# Fitting a minibinder to a helix of a transcriptional antiterminator

An exposed leucine marked the binding site on the target, a transcriptional antiterminator from Gammaproteobacteria. It lay on a helix beside an isoleucine, with acidic side chains to one side and an arginine to the other. No experiment was done; all structures and effects on binding are computed predictions.

Target sequence: MNAYQPLHCDLHDYLEIACLRGYRLRVELTDGEPFEARALTTRTAASKEEFLRFDDLREIRLDRLLAITPLDPGAPFGRVRLAGAACSIPR

Starting minibinder, 91 residues: SLRRRLRRRLRRALRRARRDPNRARLVEAFRRKFGGYYEEELIDVIMEEFERRVRRFLGPDFVFTPEEIEKILGWLERFAFRWMKEFVAAQ

This is the structural model for those sequences.
Amino acid sequence: MNAYQPLHCDLHDYLEIACLRGYRLRVELTDGEPFEARALTTRTAASKEEFLRFDDLREIRLDRLLAITPLDPGAPFGRVRLAGAACSIPR
Amino acid sequence: SLRRRLRRRLRRALRRARRDPNRARLVEAFRRKFGGYYEEELIDVIMEEFERRVRRFLGPDFVFTPEEIEKILGWLERFAFRWMKEFVAAQ
């Protein structure tokens, strides 16, 4: 049951601004330990799956992101929960 | 009508382009890359929606900078694709 579920369009803006400004994020995962890293860019694979790439070389598929919190002073948003569709029951 | 709404948006976009030469470069680059894919009037609607979202995060006084243009163009391309899918689906 690991089919990729795209992030809601409005939530993509938070990721895009984090990459634009190079924010350091506290990243909470749906399936792993939280970590901190600087957002670099998003990437769309040929499969249409989307990833967030960090400065420590990890790439996280967007539907694994539970929440992000920018740590830089003056960031325009606080903690944002991204995992809404992750509660979907198998089709 | 949709045509009248698009003409009004076009006039606003042209006025803004005269005020910010870096915006004009972004619009030109987007049109050059996607002009055959999107009608001109739709391009102006997309740009207006994109700018509204950018200003939500960065404030009403945000202006495009030369250093940010490549990142913003990437964001704009991803935004346009996602927005058009949702716009068409809502019809």
């Amino acid at each position: 049951m690991n089919a990729y579920q795209p992030l809601h369009c409005d939530l993509h803006d938070y990721l895009e601004i984090a990459c634009l400004r190079g924010y350091r994020l506290r990243v909470e995962l749906t399936d792993g330990e939280p970590f901190e890293a600087r957002a670099l860019t998003t990437r769309t694979a040929a499969s249409k799956e989307e990833f967030l790439r960090f400065d420590d070389l990890r790439e996280i598929r967007l539907d694994r992101l539970l929440a992000i919190t920018p740590l830089d002073p003056g960031a325009p948003f606080g903690r944002v929960r991204l995992a809404g569709a992750a509660c979907s029951i198998p089709r | 009508s949709l045509r009248r709404r698009l003409r009004r948006r076009l006039r606003r976009a042209l006025r803004r382009a005269r005020r910010d030469p870096n915006r004009a470069r972004l619009v030109e680059a987007f049109r050059r890359k996607f002009g055959g894919y999107y009608e001109e009037e739709l391009i102006d609607v997309i740009m207006e929606e994109f700018e509204r979202r950018v200003r939500r995060f960065l404030g009403p006084d945000f202006v495009f900078t030369p250093e940010e243009i490549e990142k913003i163009l990437g964001w704009l391309e991803r935004f346009a694709f996602r927005w058009m899918k949702e716009f068409v689906a809502a019809q």

The binder faced this site with helix 3, helix 4 and the loop between them. Each mutant of the binder was made from, and compared with, the best design so far.

## 1. p.Tyr38Ser

Binder Tyr38 sat in a loop, without steady target contact. Serine was predicted to improve binding greatly and was carried forward. Ser38 made no steady contact either, but binder Phe57 now met target Pro76, binder Phe62 met target Arg21, and binder Lys71 hydrogen-bonded to the backbone of target Cys19. The effect was probably indirect, perhaps through how the binder's helices settled.

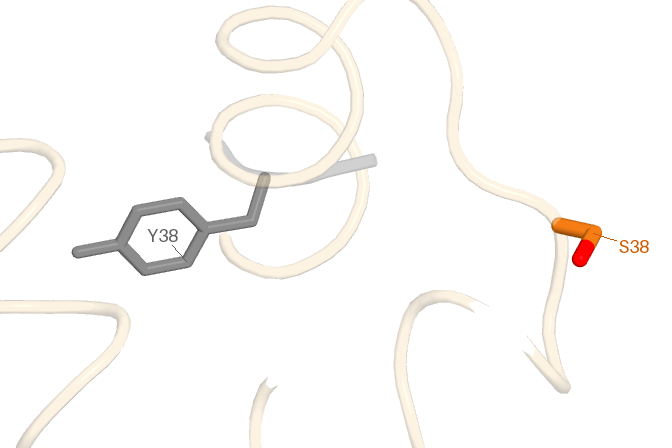
The p.Tyr38Ser site, old binder overlaid on the new pose, with the old side chain gray, the new one orange and no target residue (blue in other close-ups) near enough to draw. In every panel, a dashed line is a polar contact in that particular model; the text follows the consensus of the predictions, so the two can differ.

## 2. p.Arg53Lys + p.Arg82Asp + p.Glu86Asp

On binder helix 3, Arg53 formed salt bridges with target Asp10 and Asp13. On helix 4, Arg82 touched target His12 and paired with target Glu16, while Glu86 engaged target Cys9. The combination was predicted to impair binding severely. The pose shifted: Lys53 kept the bridges, Asp82 lost contact, and Asp86 met target Pro6. Aspartate may have been repelled by the acidic patch, but no mutation was isolated.

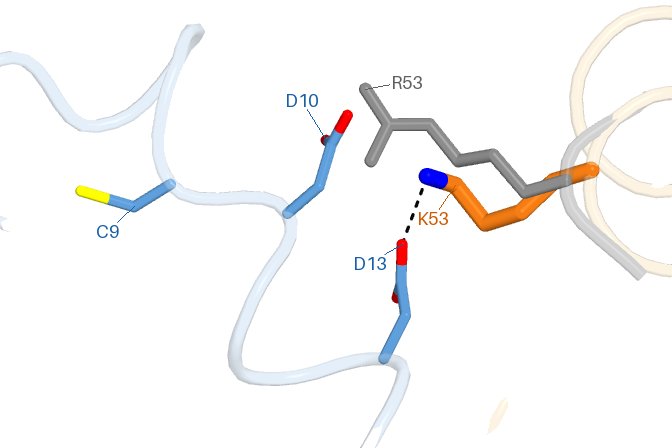
The p.Arg53Lys site with target Cys9, Asp10 and Asp13.

## 3. p.Ile72Leu

In the best design so far, Ile72 of binder helix 4 only grazed target Leu20. The mutation was predicted to improve binding and was kept. Leu72 rested against that leucine, as did binder Phe64, and binder Arg82 reached target Cys9. Leucine has isoleucine's volume but branches farther from the backbone, which probably gave a closer fit.

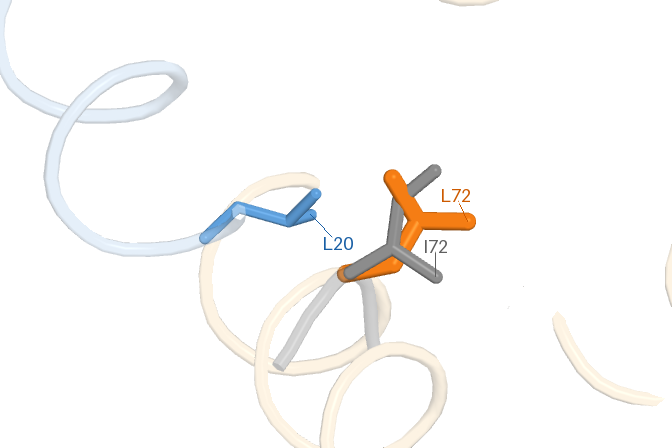
The p.Ile72Leu site with target Leu20.

## 4. p.Leu58Phe

Binder loop residue Leu58 lay against target Ile17 and Arg21. Phenylalanine was predicted to impair binding. It kept both partners, but binder Phe57 lost target Asp13 and binder Arg82 lost target Cys9, suggesting that the bulkier ring nudged the interface out of place.

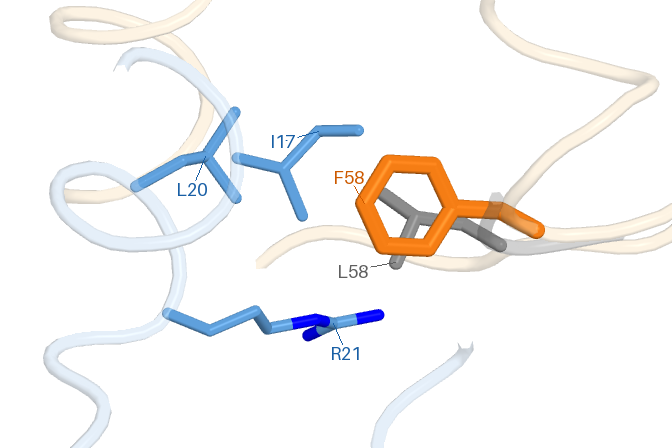
The p.Leu58Phe site with target Ile17, Leu20 and Arg21.

## 5. p.Phe87Glu

Phe87, late in binder helix 4, had no lasting contact with the target. Predicted binding was essentially unchanged, and the mutant was set aside. Glu87 also found no partner, which probably explained the tolerance of so different a side chain.

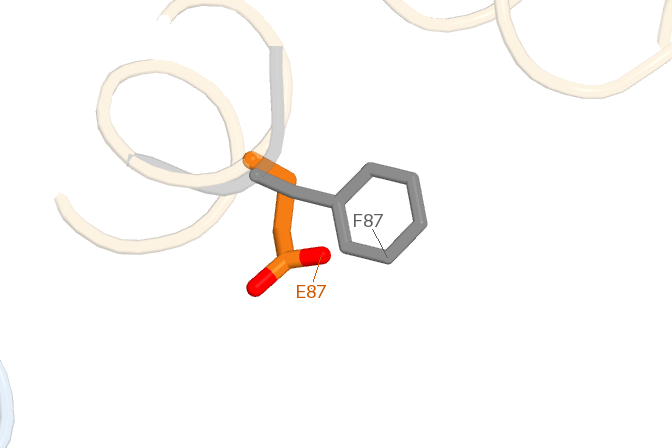
The p.Phe87Glu site, with no target residue near enough to draw.

## 6. p.Ala90Asp

Ala90, in the binder's tail, did not steadily touch the target. Aspartate made little difference to predicted binding and was not kept. It gained no stable contact, so its charge presumably faced solvent.

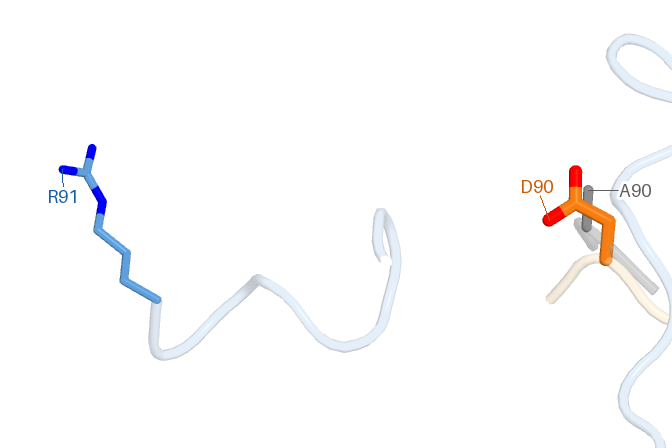
The p.Ala90Asp site with target Arg91.

## 7. p.Arg53Asn + p.Glu68Gln + p.Arg82Ser

All three binder residues formed salt bridges: Arg53 with target Asp10 and Asp13, Glu68 on helix 4 with target Arg21, and Arg82 with target Glu16. Neutralizing them was predicted to impair binding greatly. Asn53 hydrogen-bonded to target Asp13, Gln68 still touched target Leu20, and Ser82 merely brushed target Cys9. Lost charge pairing was a likely cause, although the individual shares could not be separated.

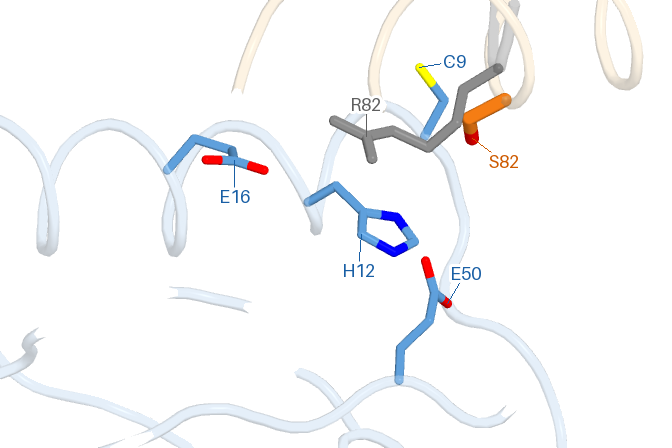
The p.Arg82Ser site with target Cys9, His12, Glu16 and Glu50.

## 8. p.Phe57Leu

Phe57, on binder helix 3, nestled among target Asp13, Tyr14, Ile17, Pro76 and Phe77. Leucine here was predicted to impair binding. It retained the helical partners but lost the target's loop residues Pro76 and Phe77. The broad ring apparently spanned a gap that leucine could not.

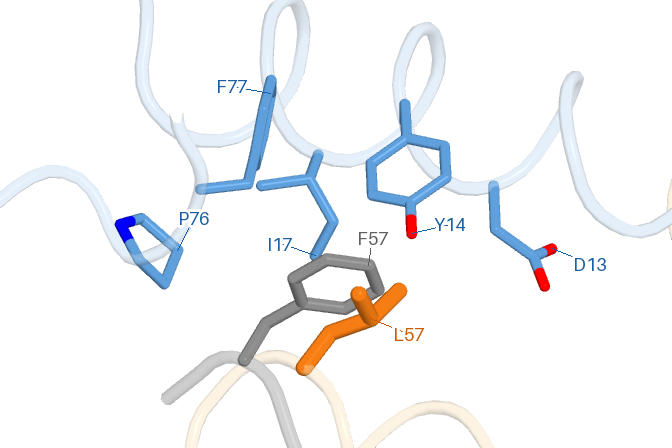
The p.Phe57Leu site with target Asp13, Tyr14, Ile17, Pro76 and Phe77.

## 9. p.Lys71Arg

Lys71, on binder helix 4, leaned on target Leu20 and hydrogen-bonded to the backbone of target Cys19. Predicted binding held level with arginine, so lysine stayed. Arg71 kept the packing and bonded to the backbone of target Leu20 instead, suggesting that either long, basic side chain could serve.

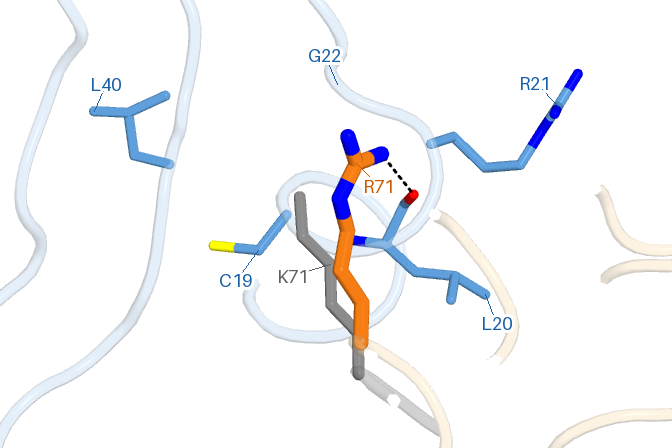
The p.Lys71Arg site with target Cys19, Leu20, Arg21, Gly22 and Leu40.

## 10. p.Arg82Val

Binder Arg82 touched target Cys9 and His12 and formed a salt bridge with target Glu16. Valine left predicted binding about the same and was not adopted. It preserved the packing without the bridge, while binder Arg78 gained a hydrogen bond to target Thr42. This bridge therefore seemed dispensable, perhaps because Arg78 also paired with target Glu16.

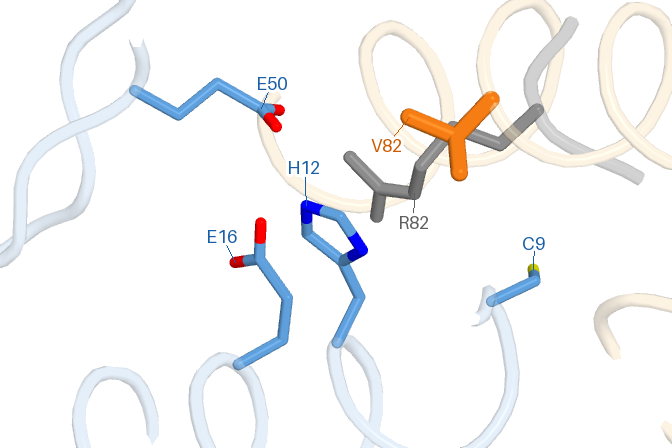
The p.Arg82Val site with target Cys9, His12, Glu16 and Glu50.

## 11. p.Arg53Gly + p.Leu58Phe + p.Phe62Tyr

Binder Arg53 bridged target Asp10 and Asp13. In the following loop, Leu58 touched target Ile17 and shared target Arg21 with binder Phe62. This mutant was predicted to impair binding sharply. Phe58 and Tyr62 kept those loop contacts, but Gly53 lost the bridges. Since p.Leu58Phe alone had cost less, glycine's lack of charge and poor helix propensity plausibly added to the damage, though Tyr62 could not be excluded.

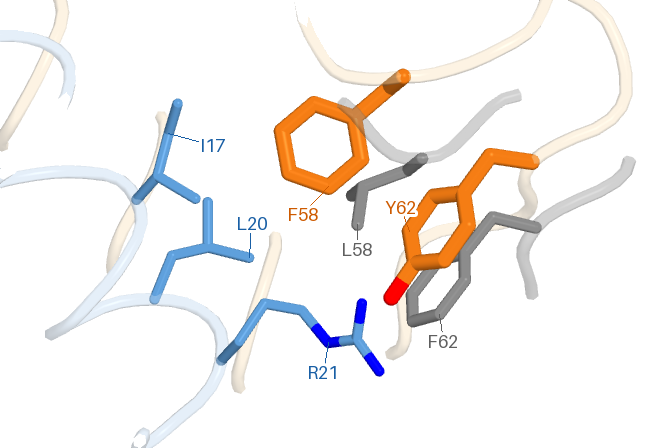
The p.Leu58Phe + p.Phe62Tyr sites with target Ile17, Leu20 and Arg21.

## 12. p.Phe57Lys

The ring of binder Phe57 reached from the target's helix to its Pro76 and Phe77. Substituting lysine was predicted to impair binding. Lys57 gained a salt bridge with target Asp10 but, like leucine, missed the target loop, and binder Arg82 lost its bridge to target Glu16. A new charge pair apparently could not replace the ring's packing.

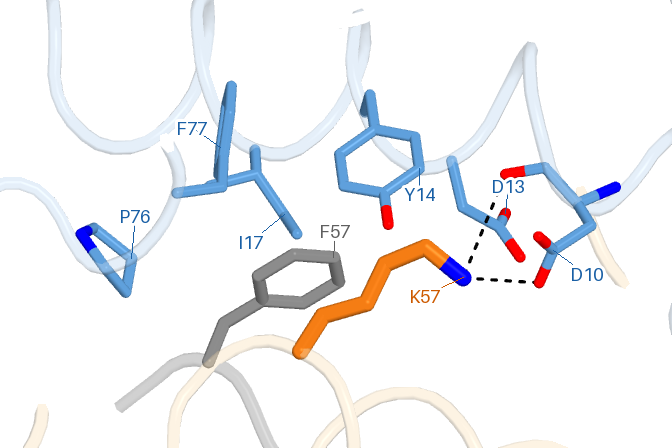
The p.Phe57Lys site with target Asp10, Asp13, Tyr14, Ile17, Pro76 and Phe77.

## 13. p.Trp75Asn

Trp75, on binder helix 4, covered target Asp13, Glu16, Ile17 and Leu20. The mutation was predicted to impair binding. Asn75 reached only target Glu16, while binder Leu58 and Phe64 lost target Ile17 and Leu20, respectively. The small, polar side chain probably left the site's hydrophobic center poorly covered.

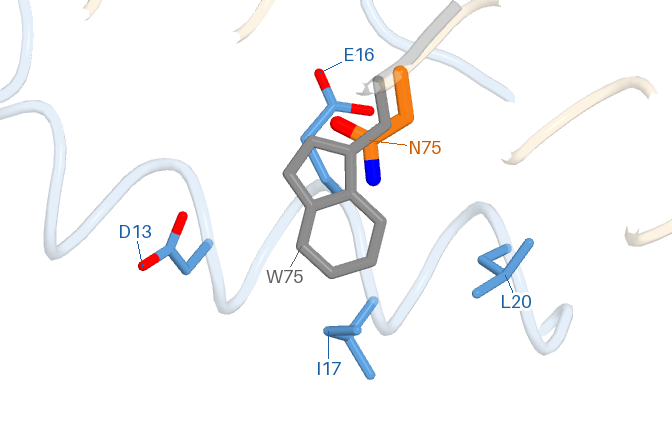
The p.Trp75Asn site with target Asp13, Glu16, Ile17 and Leu20.

## 14. p.Tyr37Leu + p.Gly59Pro + p.Phe87Glu

Binder loop residues Tyr37 and Gly59, like Phe87, lacked steady target contacts. Together the mutations were predicted to improve binding, and all were carried forward. None of the new residues engaged the target, and binder Arg82 lost target Cys9, so contacts did not explain the gain. Proline might have stiffened its loop, but only p.Phe87Glu had been tried alone, with little effect.

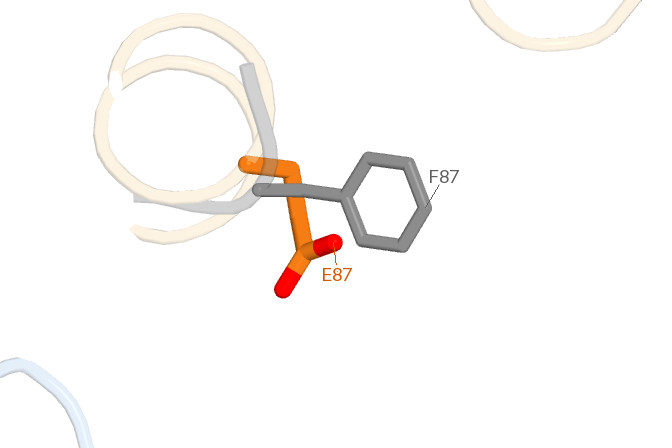
The p.Phe87Glu site, with no target residue within drawing distance.

## 15. p.Glu28Ala

Glu28, on binder helix 2, had no regular target partner. Alanine was predicted to leave binding much as it was and was dropped. It likewise made no steady contact, probably lying too far from the interface to matter.

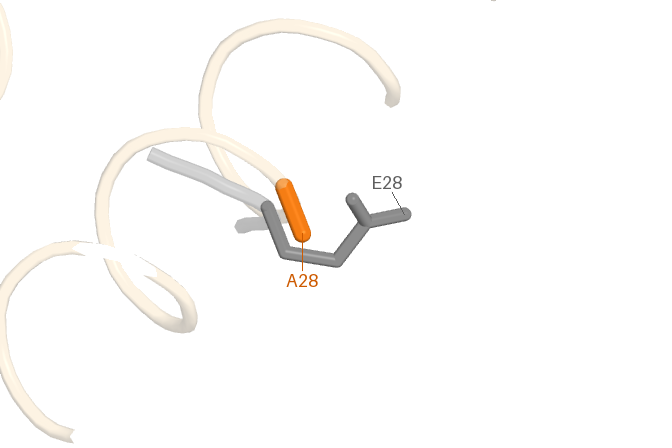
The p.Glu28Ala site, with no target residue near enough to draw.

## 16. p.Lys71Met + p.Leu73Lys + p.Phe79Met

On binder helix 4, Lys71 engaged target Cys19 and Leu20, Leu73 had no steady partner, and Phe79 touched target Cys9. Predicted binding scarcely moved, and the mutations were not kept. Met71 traded the hydrogen bond for packing against target Cys19, Lys73 stayed unengaged, and Met79 only skimmed target Cys9. Binder Trp75 gained a hydrogen bond to target Asp13, so small gains and losses may have canceled.

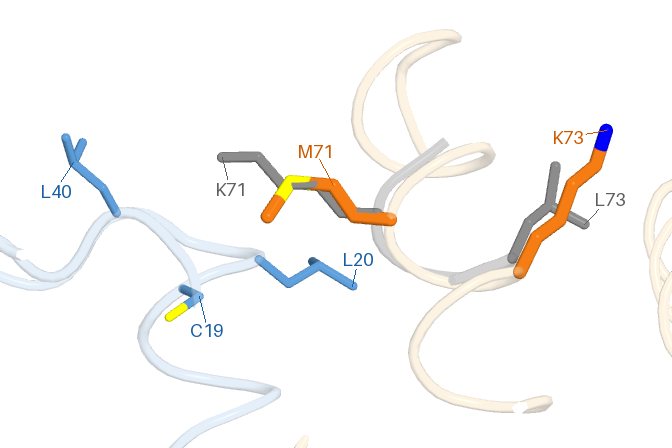
The p.Lys71Met + p.Leu73Lys sites with target Cys19, Leu20 and Leu40.

## 17. p.Leu58Glu

Binder Leu58 now rested on target Ile17 alone. Glutamate was predicted to impair binding. It still touched the isoleucine, but a carboxylate beside a nonpolar surface probably paid a price for shedding water. Together with the phenylalanine result, this suggested a preference for a medium-sized hydrophobic residue.

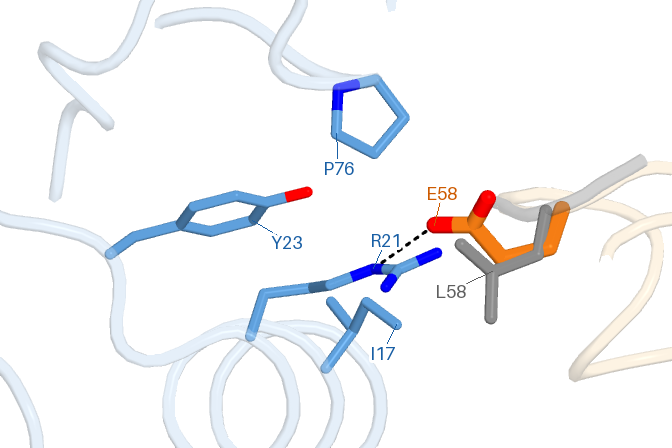
The p.Leu58Glu site with target Ile17, Arg21, Tyr23 and Pro76.

## The final design and the target's preferences

Mutant 14 was the best overall. It differed from the start by p.Tyr37Leu + p.Tyr38Ser + p.Gly59Pro + p.Ile72Leu + p.Phe87Glu, which together were predicted to improve binding greatly, with a confidently modeled interface.

Final sequence: SLRRRLRRRLRRALRRARRDPNRARLVEAFRRKFGGLSEEELIDVIMEEFERRVRRFLPPDFVFTPEEIEKLLGWLERFAFRWMKEEVAAQ

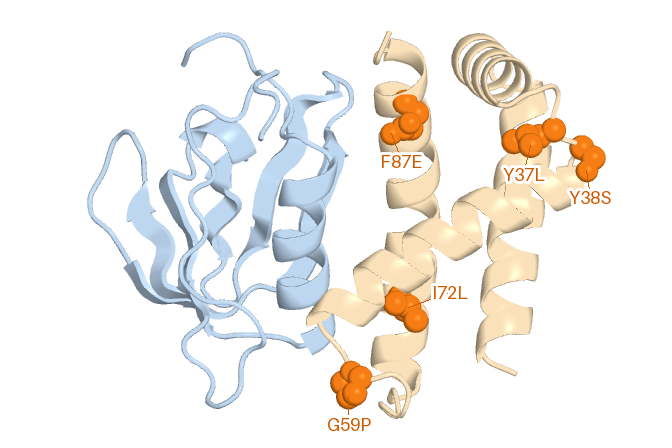
The final complex, target pale blue and binder pale orange, with side chains that differ from the start as orange spheres.

The predictions favored a close hydrophobic cover over target Ile17 and Leu20. On the binder, that meant tryptophan at 75, leucines at 58 and 72, and phenylalanine at 57 to reach target Pro76 and Phe77. Around this center, binder Arg53 paired with target Asp10 and Asp13, and binder Glu68 with target Arg21, although these positions were changed only in combinations. Binder positions 71 and 82 tolerated replacements that preserved packing, and loop position 38 mattered without steadily touching the target.

The predictions disfavored replacing the rings at binder 57 or 75 with smaller or polar side chains, adding bulk or negative charge at 58, and stripping away several salt bridges at once.